A sheet of β-strands offers a binder no obvious pocket to fill. At this site on a DUF3060 domain-containing protein from an Alphaproteobacteria bacterium, glycines and alanines lie among aromatic rings and polar side chains. The chemical problem is to cover this uneven surface without crowding it or leaving its polar groups buried and unpaired. Every structure and effect described here is computed, and none rests on a binding measurement.

Target sequence: MARRASVFAAVLAGAAGMTAAAQASVNFAGTNSSFAGDCGGQDASLAGSGNAVTIRGDCRSLQIFGDGNRVLVDMAAGGSIKVYGSNNQVSWSSQGEVEVTTNGPGNTVSRAR

Starting binder, a helical miniprotein of 92 residues: MSLKEKLEKLKNSEPMKEAFKEYEEAKKAGDKDAPAKLMLEIMQLIQEDIKDEEKSDLVHTLMHERVREKGGLSGENAYDAFKYAIEKISQQ

Folding the sequences together gives this model.
């Protein structure tokens, strides 16, 4: 018997209007809001400003578009973090190396563990 | 197909049109997160269509430059930023 369809597949089917391609991962959009989630080893995307976001699950990738976000994230070894914005604070943890790219002023992307 | 041609096709695609329709409905409903939701969807559509990571990074970078120039993220600025990126890529 196949295990229950992953949260990834079920989420996409149940949220047909959100059809985020192949992602049961974190997709958060907000303003001055907070969010906590689990990317399940997949991708995470954040858009908006002034958000406080915590993401677990050894994410393969993290993309941030916006300003003034504070993010705590568990990254997979070999993963990537990309920041398009200003004044974002990203604290990441990983069992290995993580590639970091920032575009814009005032971003701080640092390893917590 | 060139990056410009892919982006022009994406701009006119059904998923992109649906994204803006959803944005307009959310805006009418007073959803303060509508601009961020639109930007997130545009970023994801670009990433899905443009498989080359360096090229998609370029598009996202250009979009951010434009959003910043225009004083921050709004729904109108998100679409303007996408059009701006296409225009910049078409130049030398």
């Amino acid at each position: 018997m196949a295990r229950r369809a992953s949260v990834f597949a079920a989420v996409l089917a149940g949220a047909a209007g959100m059809t985020a391609a192949a992602q049961a991962s974190v997709n958060f959009a907000g303003t001055n809001s907070s969010f906590a989630g689990d990317c399940g080893g997949q991708d995470a995307s954040l858009a908006g400003s002034g958000n406080a976001v915590t993401i677990r699950g050894d994410c393969r990738s993290l993309q941030i578009f916006g300003d003034g976000n504070r993010v705590l994230v568990d990254m997979a070894a070999g993963g990537s973090i990309k920041v398009y914005g200003s004044n974002n604070q990203v604290s990441w943890s990983s069992q290995g190396e993580v590639e970091v790219t920032t575009n814009g002023p005032g971003n701080t992307v640092s390893r917590a563990r | 197909m060139s990056l410009k041609e892919k982006l022009e096709k994406l701009k006119n695609s059904e998923p992109m049109k649906e994204a803006f329709k959803e944005y307009e409905e959310a805006k009418k409903a007073g959803d303060k997160d509508a601009p961020a939701k639109l930007m997130l969807e545009i970023m994801q559509l670009i990433q899905e269509d443009i498989k080359d990571e360096e090229k998609s990074d370029l598009v996202h970078t250009l979009m951010h430059e434009r959003v910043r120039e225009k004083g921050g993220l709004s729904g109108e600025n998100a679409y303007d930023a996408f059009k701006y990126a296409i225009e910049k890529i078409s130049q030398q």

The binder begins with helices 3 and 4 lying against the sheet. All mutations are in the binder, and each variant is compared with the parent, the best design up to that point.

## Leucine at position 36

What happens when A36L puts a larger side chain on helix 3? The mutation is predicted to be deleterious. Binder Ala36 rests on target Ala29, and leucine extends to Gly30, Ala47 and Gly48 as well. However, binder Asp33 loses its contact with target Gly30 and its hydrogen bond to the Thr31 backbone. The bulk probably displaces neighbouring residues, and the parent stays.

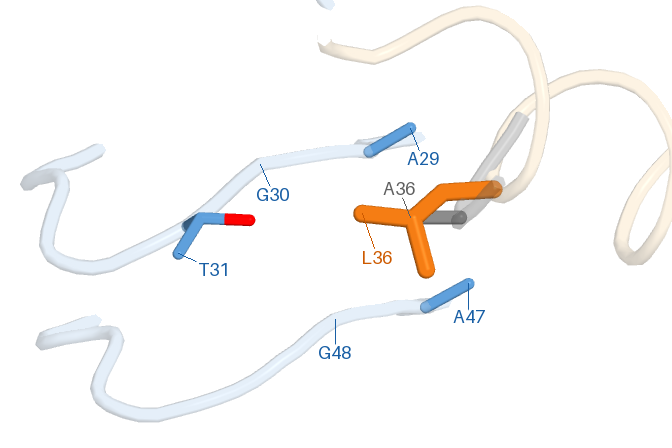
A36L beside target Ala29, Gly30, Ala47 and Gly48, with the old side chain in gray, the new one in orange and target residues in blue. These views use one predicted model apiece and draw its polar contacts as dashes; some don't hold up in repeat predictions, and the text doesn't count them.

## Valine at position 36

How does the shorter branch of A36V fare? It too is predicted to be deleterious, and is dropped. Valine touches target Ala29, Ala47 and Gly48, but binder Asp33 again loses its backbone hydrogen bond. Both results suggest little spare room above these small target residues.

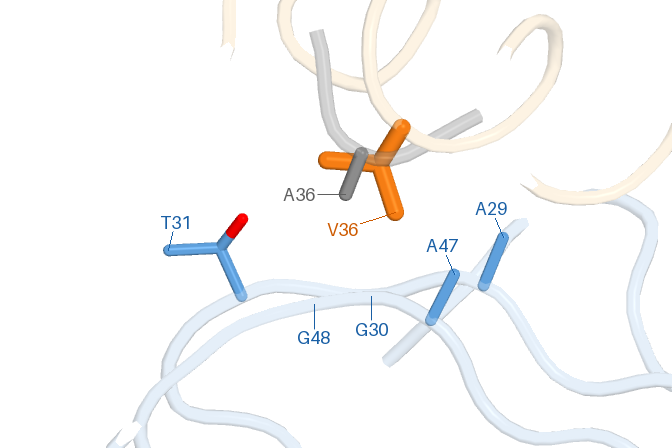
A36V with target Ala29, Ala47 and Gly48.

## Phenylalanine at position 37

What does K37F do, one step along helix 3? The prediction is deleterious, so lysine stays. The ring keeps lysine's contact with target Ala29 and adds Phe8, but the binder shifts and its Met63 leaves target Phe65. The new aromatic contact may come at the expense of the overall fit.

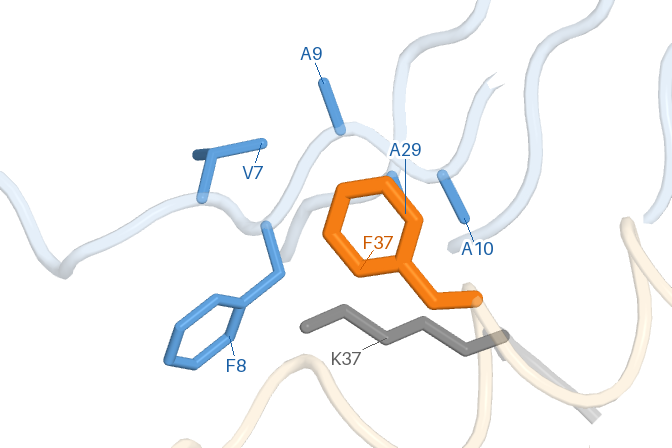
K37F near target Phe8 and Ala29.

## Glycine at position 44

Does helix 3 notice when Q44G removes a side chain? The change is predicted to be neutral and is not kept. A hydrogen bond to target Asn27 disappears, while binder Ala36, Leu40 and Met43 pick up contacts with target Ala47, Leu46 and Gln63, respectively. That bond appears dispensable, or the new packing offsets it.

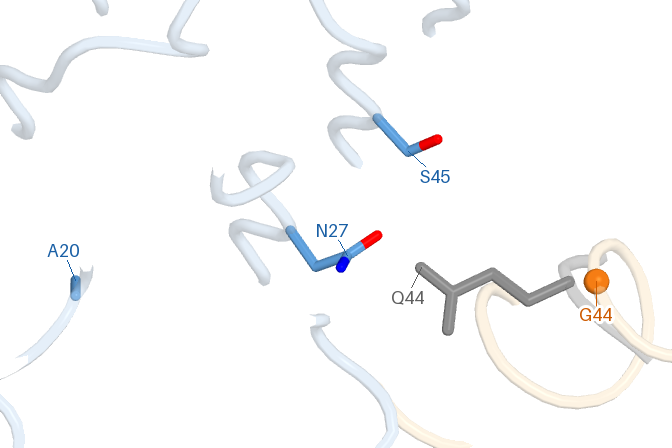
Q44G near target Asn27 and Ser45.

## Positions 32 and 40

What follows when K32N+L40F alters a loop and helix 3 together? The pair is predicted to be strongly deleterious and is discarded. In the parent, binder Lys32 hydrogen-bonds to the target's Thr31 backbone, and Leu40 nestles among target Asn27, Phe28, Ala29, Ser45 and Ala47. The variant cannot be placed reliably on the target. A rigid ring may not fit leucine's space, but this variant alone cannot assign blame.

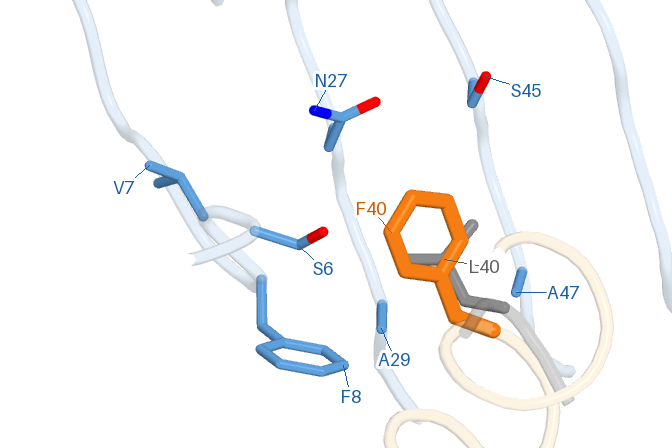
L40F among target Asn27, Ala29, Ser45 and Ala47.

## Positions 47 and 53

How does the design respond to Q47M+E53R, on helices 3 and 4? A strongly deleterious effect is predicted, and neither mutation is kept. Methionine only grazes target Gln63, to which glutamine was hydrogen-bonded. Arginine gives up glutamate's salt bridge to target Lys82 and finds no lasting partner, plausibly because both are positive. Either loss could contribute.

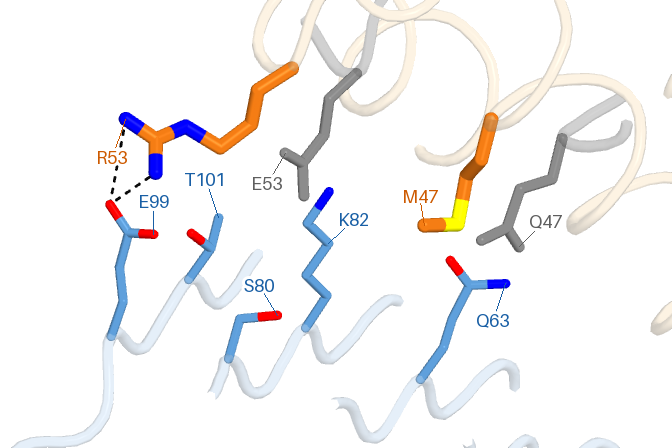
Q47M+E53R near target Gln63 and Lys82.

## Glutamine at position 33

Can D33Q trade an acid for a longer amide at the start of helix 3? The swap is predicted to be deleterious, so aspartate remains. Glutamine still touches target Gly30, but bonds to Ser33 instead of the Thr31 backbone. Aspartate's shorter reach seems better matched to that backbone.

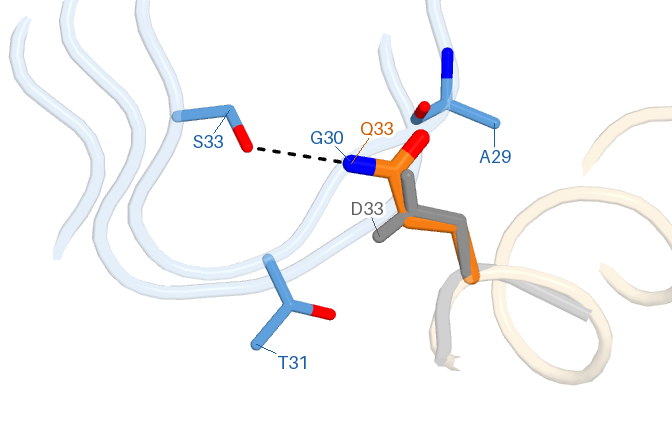
D33Q beside target Gly30, Thr31 and Ser33.

## Aspartate at position 76

What comes of shortening a loop residue with E76D? This mutation is predicted to be beneficial, and the variant becomes the parent. Neither side chain makes lasting contact with the target, so the interface contacts do not explain the gain. An effect on the binder's own loop is possible.

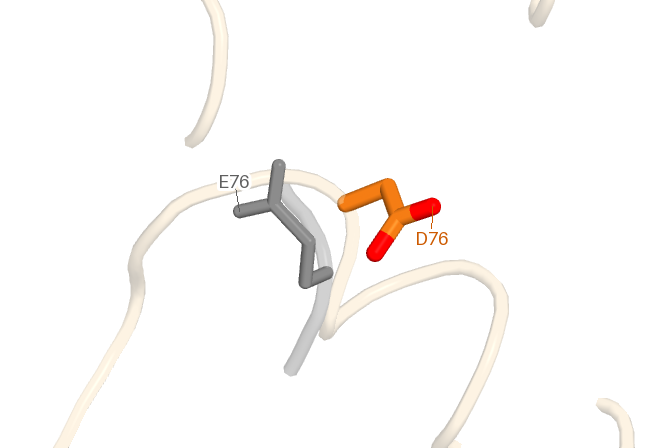
E76D, with no target residue close enough to be drawn.

## Phenylalanine at position 60

What happens when H60F exchanges one ring for another on helix 4? The exchange is predicted to be beneficial and joins E76D in the parent. Both rings lie against target Tyr84, which may favor the less polar phenylalanine. Farther away, binder Glu22 and Tyr23 now meet target Phe8, and Glu22 bonds to Ser6, although binder Asp33 loses a bond to target Thr31. The gain may therefore not be purely local.

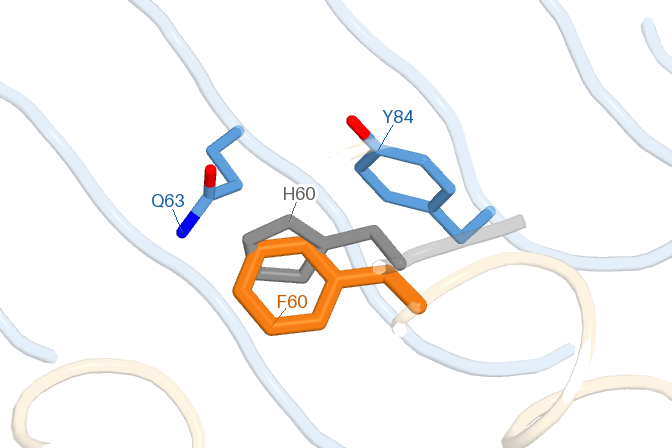
H60F with target Gln63 and Tyr84.

## Alanine at position 67

How does trimming helix 4 with V67A turn out? It is predicted to be deleterious, and valine is retained. Valine leans on target Phe65, whereas alanine makes no lasting target contact. Leaving part of this hydrophobic ring uncovered is a likely cost.

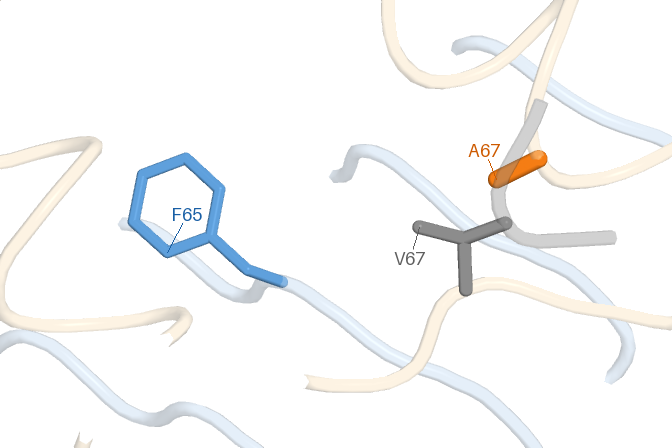
V67A next to target Phe65.

## Alanine at position 23

What about the larger truncation Y23A, on helix 2? The predicted effect is neutral, leaving the parent unchanged. Tyrosine's contact with target Phe8 vanishes, as does the bond from binder Lys32 to the target's Thr31 backbone. Phe8 lies in a loop, and covering it seems to matter less than covering Phe65.

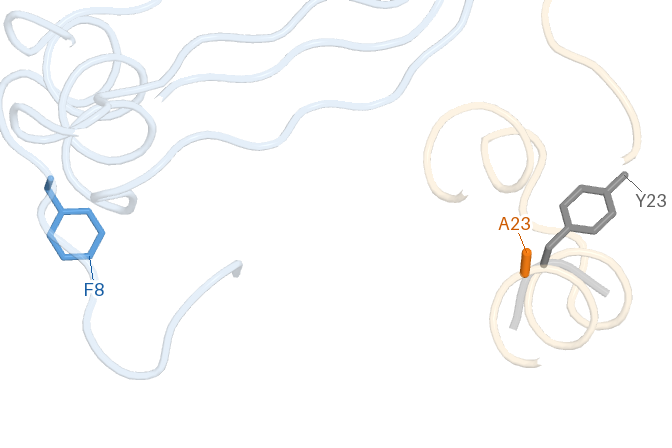
Y23A next to target Phe8.

## Valine at position 19

Does added bulk from A19V matter on helix 2? It is predicted to be neutral and is set aside. Alanine only brushes target Phe8, and valine does little more, skimming Phe8 and Arg4. The position is probably too peripheral for this extra surface to count.

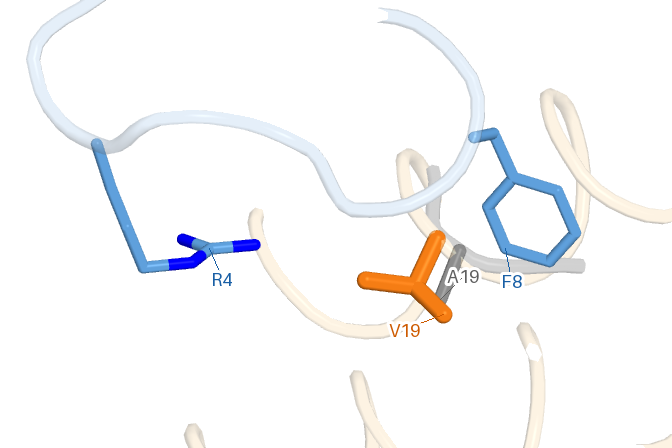
A19V near target Arg4 and Phe8.

## Proline at position 19

And what of A19P, which constrains the backbone? Again the prediction is neutral, and alanine stays. Proline keeps the same glancing contact with target Phe8. It often disrupts helices, but no net penalty shows here.

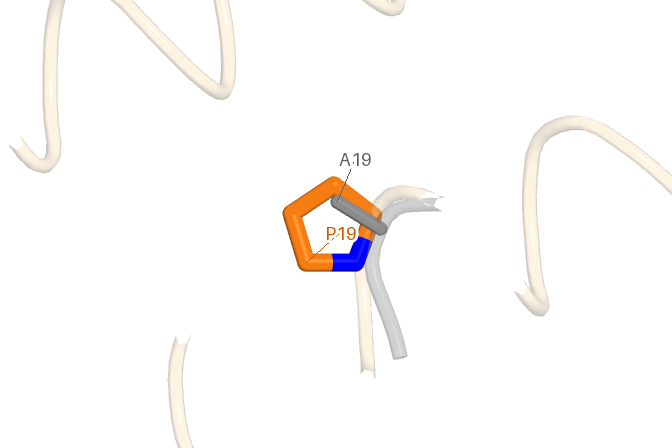
A19P, with no target residue near enough to appear.

## Positions 60 and 68

What does F60L+R68K do to helix 4? Together the mutations are predicted to be neutral, and they are not adopted. Leucine maintains the contact with target Tyr84, while lysine swaps arginine's contact with target Pro105 for a hydrogen bond to Ser86. A nonaromatic side chain may suffice at position 60, though opposing effects could be cancelling.

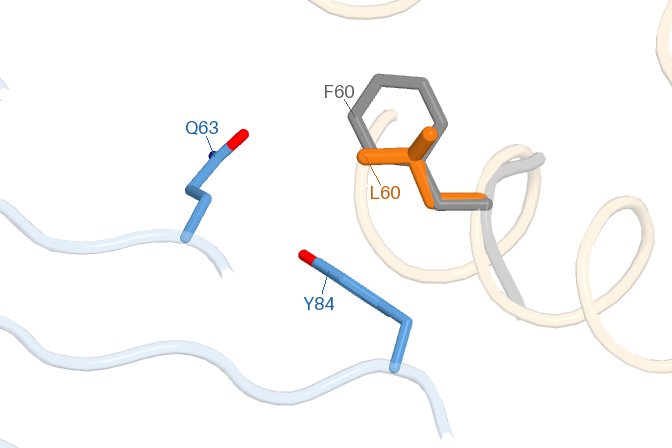
F60L with target Gln63 and Tyr84.

## Tyrosine at position 41

How does E41Y, replacing a charge on helix 3, affect the design? The outcome is predicted to be neutral, so the parent stands. Glutamate forms a salt bridge with target Arg4, touches Ser6 and Val7, and bonds to the Val7 backbone. Tyrosine holds none of these contacts. Bonds to an exposed loop may be worth little because water competes for them.

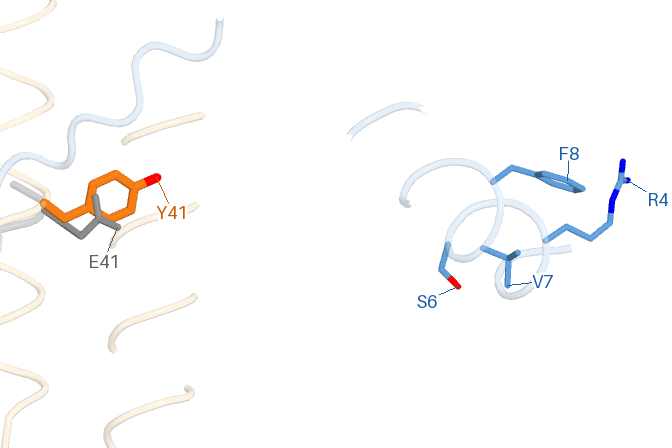
E41Y near target Arg4, Ser6 and Val7.

## Asparagine at position 32

What does the loop mutation K32N do alone? By itself it is predicted to be neutral, and it is not carried forward. Lysine's hydrogen bonds to target Ser33 and the Thr31 backbone give way to a faint touch on Thr31. This points toward L40F as the trouble in K32N+L40F, although the parent has since changed and L40F is not tested alone.

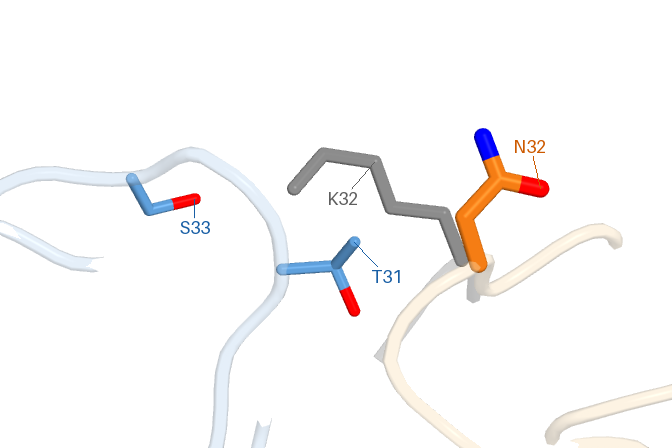
K32N beside target Thr31 and Ser33.

## Methionine at position 19

What does the long, flexible side chain of A19M bring? A neutral result is predicted, and the parent is kept. Methionine finds no lasting target contact, and binder Glu22 and Tyr23 let go of target Phe8. Like valine and proline, it suggests that this position has little influence.

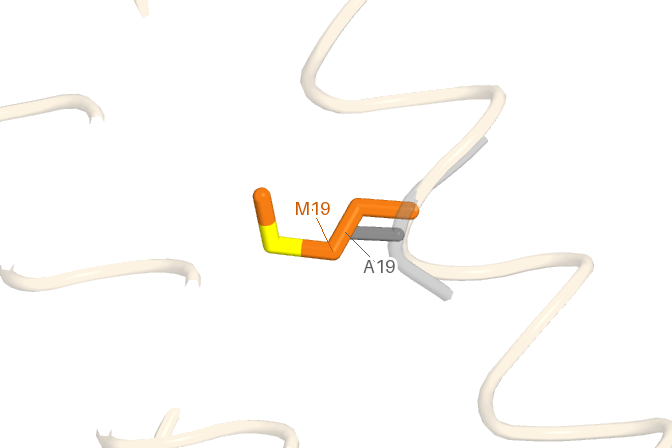
A19M, with no target residue within drawing range.

## Leucine at position 22

How does E22L change things on helix 2? It is predicted to be neutral, so glutamate remains. Leucine preserves the contact with target Phe8 but cannot hydrogen-bond to Ser6. The target's loop appears to accept either chemistry.

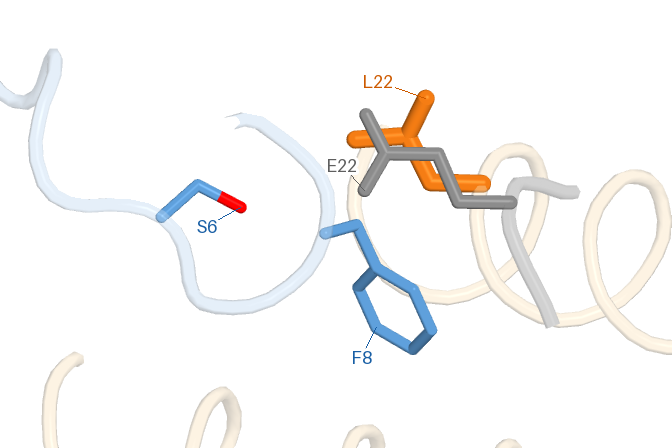
E22L near target Ser6 and Phe8.

## Positions 60 and 64

What happens when F60Y+H64A enlarges one helix 4 residue and shrinks another? The combination is predicted to be beneficial and becomes the parent. Tyrosine keeps the contact with target Tyr84, extends to Phe65 and Gln63, and hydrogen-bonds to Gln63, which loses its bond to binder Gln47. Alanine still touches target Phe65 and Tyr84 but gives up histidine's contact with Gly85 and bond to Asp67. The smaller residue may make room for the tyrosine to settle, though neither mutation can be credited separately.

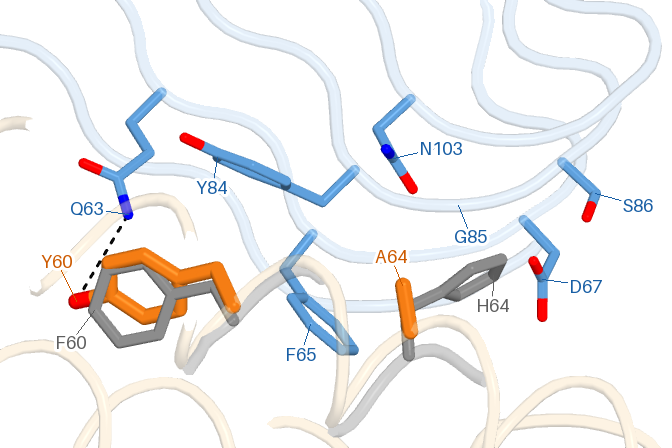
F60Y+H64A among target Gln63, Phe65, Asp67 and Tyr84.

## What the target asks of a binder

The best design carries H60Y+H64A+E76D. It is predicted to be a large improvement on the start, and its interface is modelled with confidence.

Final sequence: MSLKEKLEKLKNSEPMKEAFKEYEEAKKAGDKDAPAKLMLEIMQLIQEDIKDEEKSDLVYTLMAERVREKGGLSGDNAYDAFKYAIEKISQQ

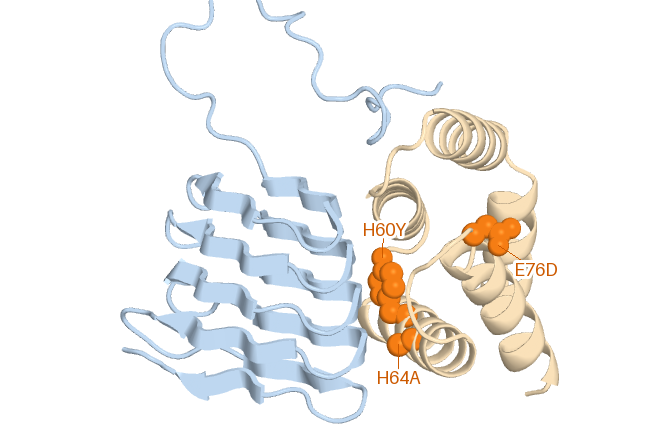
The final complex, with the target in pale blue, the binder in pale orange and side chains that differ from the start as orange spheres.

The predictions favor hydrophobic cover for target Phe65, supplied by binder Met39, Met43, Tyr60, Met63, Ala64, Val67 and Leu73. Shrinking Val67 is unfavorable. Beside target Tyr84, position 60 does better with phenylalanine than histidine, and best with tyrosine paired with Ala64, where its hydroxyl can reach target Gln63.

Over the small residues around target Ala29 and Ala47, the predictions favor restraint: alanine at binder position 36, lysine rather than phenylalanine at 37 and, less certainly, leucine at 40. Among polar residues, they favor Asp33 against the target's Thr31 backbone and keeping Gln47 and Glu53, the latter opposite target Lys82. Asp76 is also preferred, for reasons the contacts do not reveal.

Binder positions 19, 22, 23, 32, 41 and 44 tolerate the substitutions tried but gain nothing from them. The changes to avoid are those predicted to crowd the flat part of the sheet, uncover target Phe65 or, probably, set a positive charge against target Lys82.